Client: The target is the protein with UniProt accession Q9FT69, or a domain of it. Its site comprises helices, a strand and nearby loops.

Target sequence: LSTWVAHKDCLVLAATGSGKSLCFQIPALLTGKVVVVISPLISLMHDQCLKLSRHKVSACFLGSGQLDNCIEEKAMQGMYQIIYVCPETVVRLIKPLQKLAKTHGIALFAIDEAHCVSKWGHDFRPHYRKLSVLRENFCASNLEFLEYDVPIMALTATATVNVQEDILESLHLSKET

Starting nanobody: QLQLVETGGGLVKPGGSLRLSCVVSGFTFSSYVMAWVRQAPGKELEWVSNINPSGGGIYYKDSVKGRFTISTDNAKNTLYLQMSSLKPEDTAVYYCARYSKDMTRTMFDYWGQGTQVTVSS

Consultant: Every structure and outcome here is computed, not measured. Numbering is sequential along each chain and follows no antibody scheme.

Client: What about V to I at position 33? This CDR1 valine touches target L67 and D68.

Consultant: It scores level with the start, which remains the working design. Isoleucine touches the same pair, so its extra carbon seems to add little.

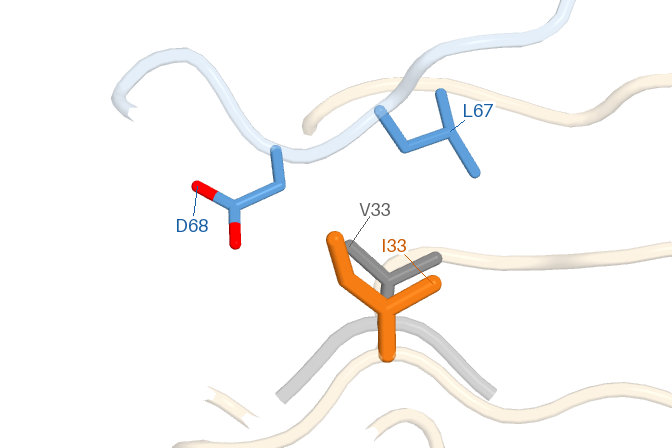
V to I at position 33 beside L67 and D68, with the old side chain gray, the new orange and target residues blue. The close-ups each come from a single predicted structure, whose polar contacts are dashed; a bond that most other predictions lack is treated as absent in the text.

Client: And V to N at position 33, beside that same pair?

Consultant: A predicted gain, and it becomes the working design. Asparagine keeps L67 and leaves D68; a polar group may suit that acidic neighborhood better. Elsewhere, some contacts lapse, while binder T106 and M107 gain hydrogen bonds to target S53, and binder F108 reaches target H46.

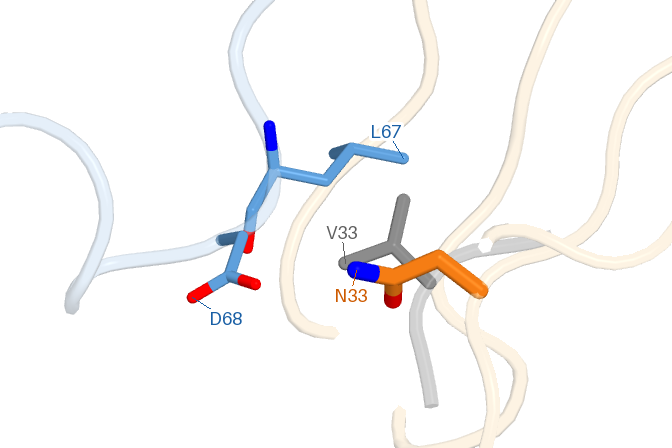
V to N at position 33, with target L67 and D68.

Client: In CDR3, Y99 lies against target H46 and hydrogen-bonds to it. How does Y to R at position 99 fare?

Consultant: It scores far below the working design, and no reliable binding arrangement emerges. A flexible, charged chain probably cannot replace the ring and hydroxyl against histidine.

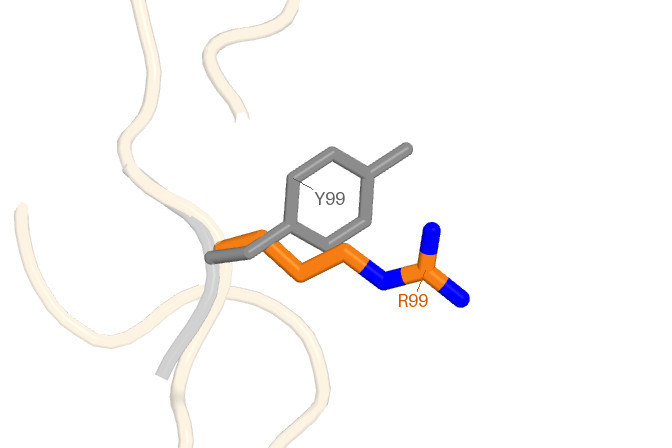
Y to R at position 99, with the old binder overlaid on the new pose.

Client: What about G to V at position 57, where CDR2 only grazes target L67?

Consultant: Essentially unchanged in silico, so glycine stays. Valine rests against L67, but that contact alone apparently offers little.

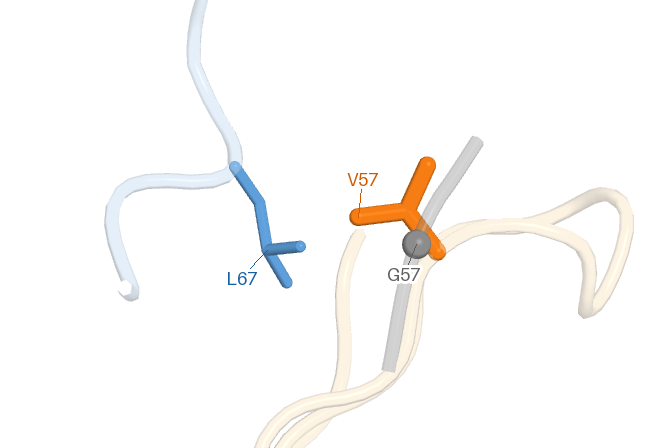
G to V at position 57, with target L67.

Client: Nearby, binder Y59 covers target S64, G65 and L67. What does Y to H at position 59 do?

Consultant: The modelled interface deteriorates. Histidine keeps those neighbors and hydrogen-bonds to the S64 backbone, but binder W47 loses target I42. The larger tyrosine ring may support the surrounding packing better.

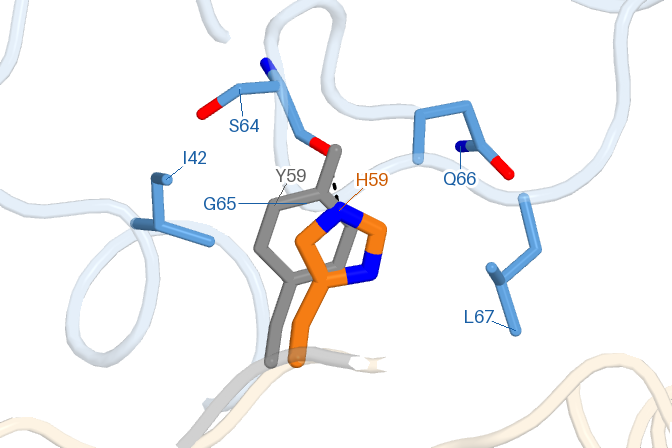
Y to H at position 59, with target I42, S64, G65, Q66 and L67.

Client: And Y to F at position 99, the tyrosine bonded to target H46?

Consultant: A large predicted loss, leaving the binder's placement uncertain. Phenylalanine lacks only the hydroxyl, which suggests that the hydrogen bond matters and a ring alone is insufficient.

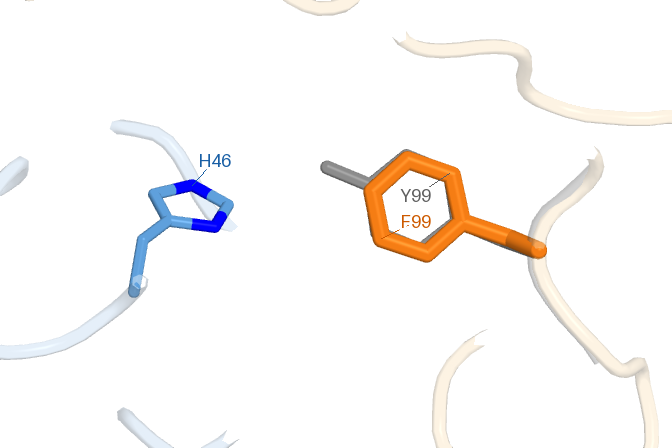
Y to F at position 99, with target H46.

Client: How about G to R at position 57, the glycine skimming target L67?

Consultant: It outperforms the working design in silico and is carried forward. Arginine lies along L67 and hydrogen-bonds to target N69 and the backbone of Q66 and L67. Its long chain and polar tip plausibly reach partners that valine cannot.

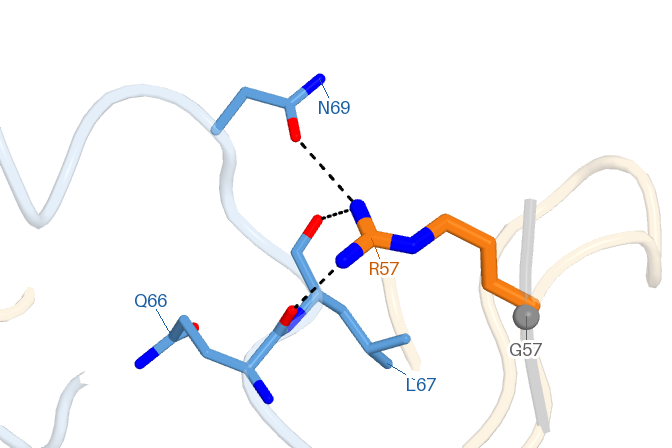
G to R at position 57, with target Q66, L67 and N69.

Client: CDR3's F108 sits against target H46 and L50. What happens with F to H at position 108?

Consultant: This substitution is computed to be strongly unfavorable, with no dependable pose to inspect. A smaller, more polar ring is probably a poor partner for leucine.

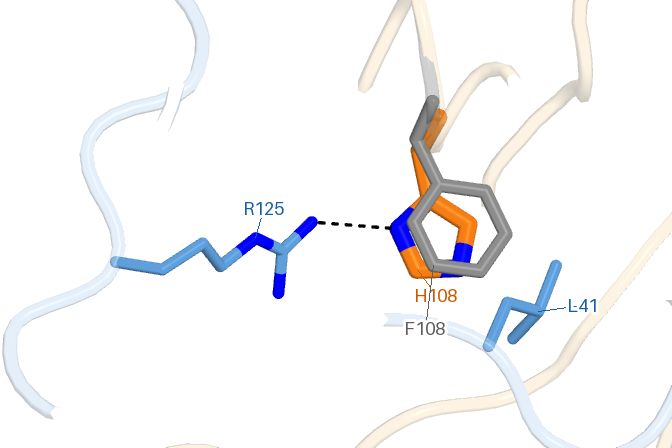
F to H at position 108, with target L41 and R125 and the old binder overlaid on the new pose.

Client: Also in CDR3, M103 touches target D68 and I71. What of M to H at position 103?

Consultant: The prediction hardly moves, so methionine stays. Histidine meets the same two residues, apparently an even trade, though binder T104 loses target M79.

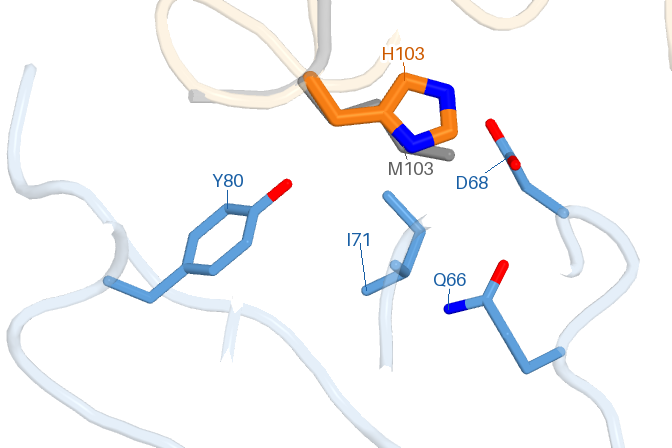
M to H at position 103, with target Q66, D68, I71 and Y80.

Client: And M to Y at position 103, starting from those same contacts?

Consultant: This round is a computed tie, and the working design stands. Tyrosine keeps target I71 and exchanges D68 for Y80, while binder R57 loses its hydrogen bonds to the target backbone. Those changes may cancel.

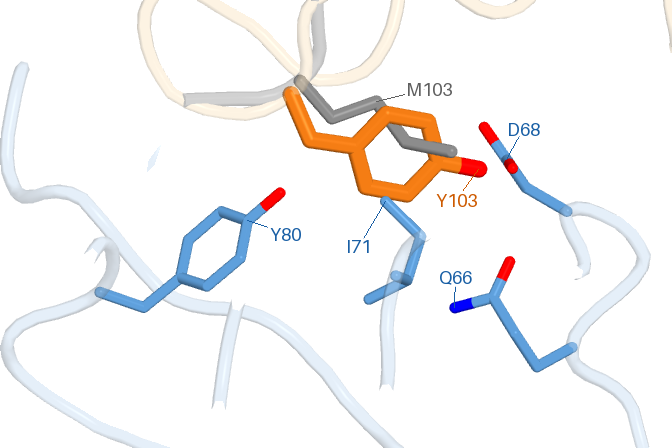
M to Y at position 103, with target Q66, D68, I71 and Y80.

Client: What about M to W at position 103, again beside target D68 and I71?

Consultant: The modelled interface improves, and tryptophan joins the working design. It contacts target C60, F61, I71 and Y80. Its broad double ring likely fills this largely hydrophobic patch better than methionine or a single ring.

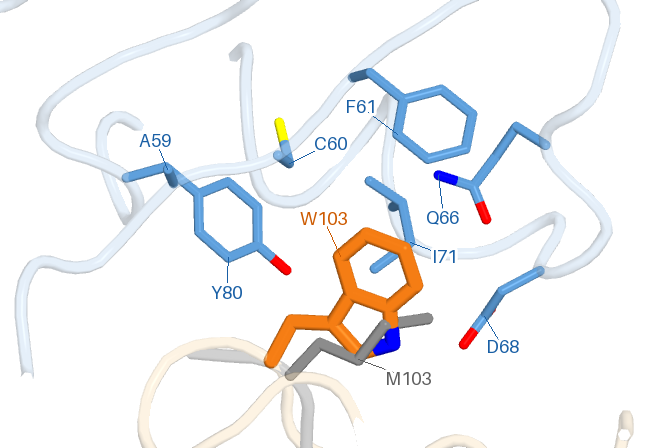
M to W at position 103, with target residues including C60, F61, I71 and Y80.

Client: Binder N33 touches target L67. How does N to F at position 33 compare?

Consultant: It underperforms in silico, so asparagine stays. Phenylalanine touches both L67 and D68, as valine and isoleucine do. Placing a nonpolar group against the charged D68 may be costly.

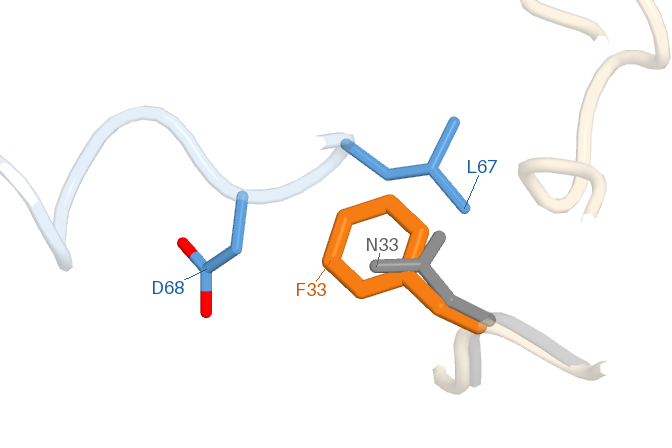
N to F at position 33, with target L67 and D68.

Client: CDR3's M107 nestles among target H46, C49, L50 and F61, its backbone hydrogen-bonded to S53. What does M to W at position 107 give?

Consultant: A large predicted loss, without a trustworthy model of the complex. Flexible methionine presumably fits a space too tight for rigid tryptophan.

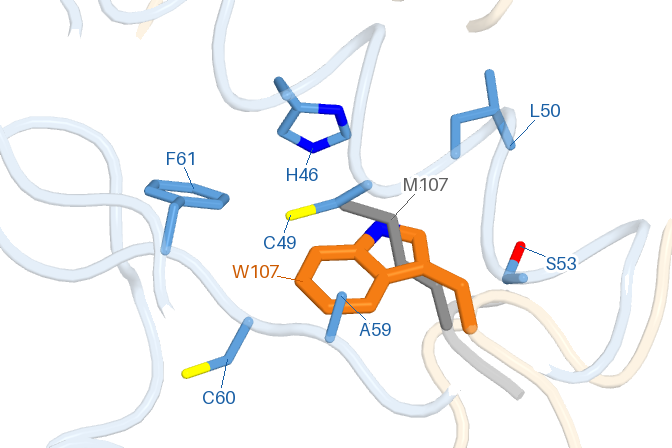
M to W at position 107, with target residues including H46, C49, L50, S53 and F61.

Client: And F to S at position 108, replacing the ring against target H46 and L50?

Consultant: It scores far below the working design, and the binder cannot be placed with confidence. As with histidine, the likely cause is lost hydrophobic cover over the target helix.

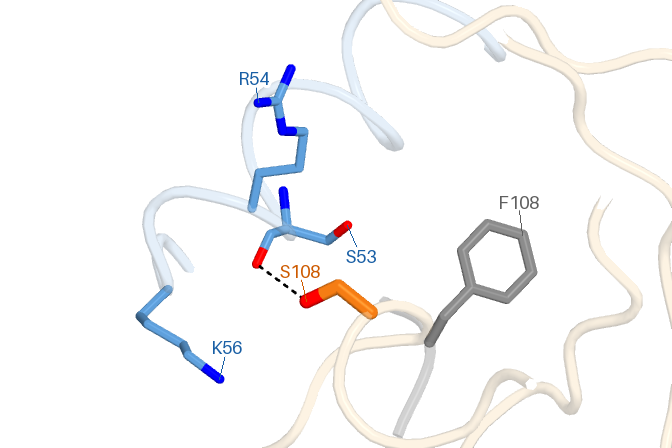
F to S at position 108, with target S53, R54 and K56 and the old binder overlaid on the new pose.

Client: Which design ranks highest overall?

Consultant: The one combining V to N at position 33, G to R at position 57 and M to W at position 103. It scores far above the start, with a confidently predicted interface.

Its sequence: QLQLVETGGGLVKPGGSLRLSCVVSGFTFSSYNMAWVRQAPGKELEWVSNINPSGGRIYYKDSVKGRFTISTDNAKNTLYLQMSSLKPEDTAVYYCARYSKDWTRTMFDYWGQGTQVTVSS

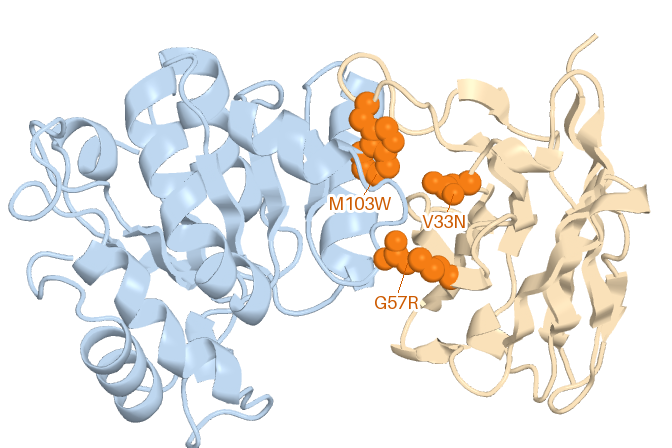
The whole final complex, target pale blue and binder pale orange, with side chains that differ from the start as orange spheres.

Client: What does this target want from a binder?

Consultant: Against the target helix bearing H46 and L50, the predictions favor a hydroxyl-bearing ring at binder position 99, flexible methionine at 107 and a nonpolar ring at 108. Framework L45, W47 and W111 also contact this region, though no substitution tests them.

Around target F61, I71 and Y80, they favor a broad aromatic at binder position 103. Along the target's L67 loop, they favor a small polar residue at 33, tyrosine at 59 and a long hydrogen-bond donor at 57, where arginine retains its bond to the target Q66 backbone in the final model.

They argue against hydrophobic bulk at 33, histidine at 59, replacing tyrosine at 99, tryptophan at 107 and smaller polar residues at 108.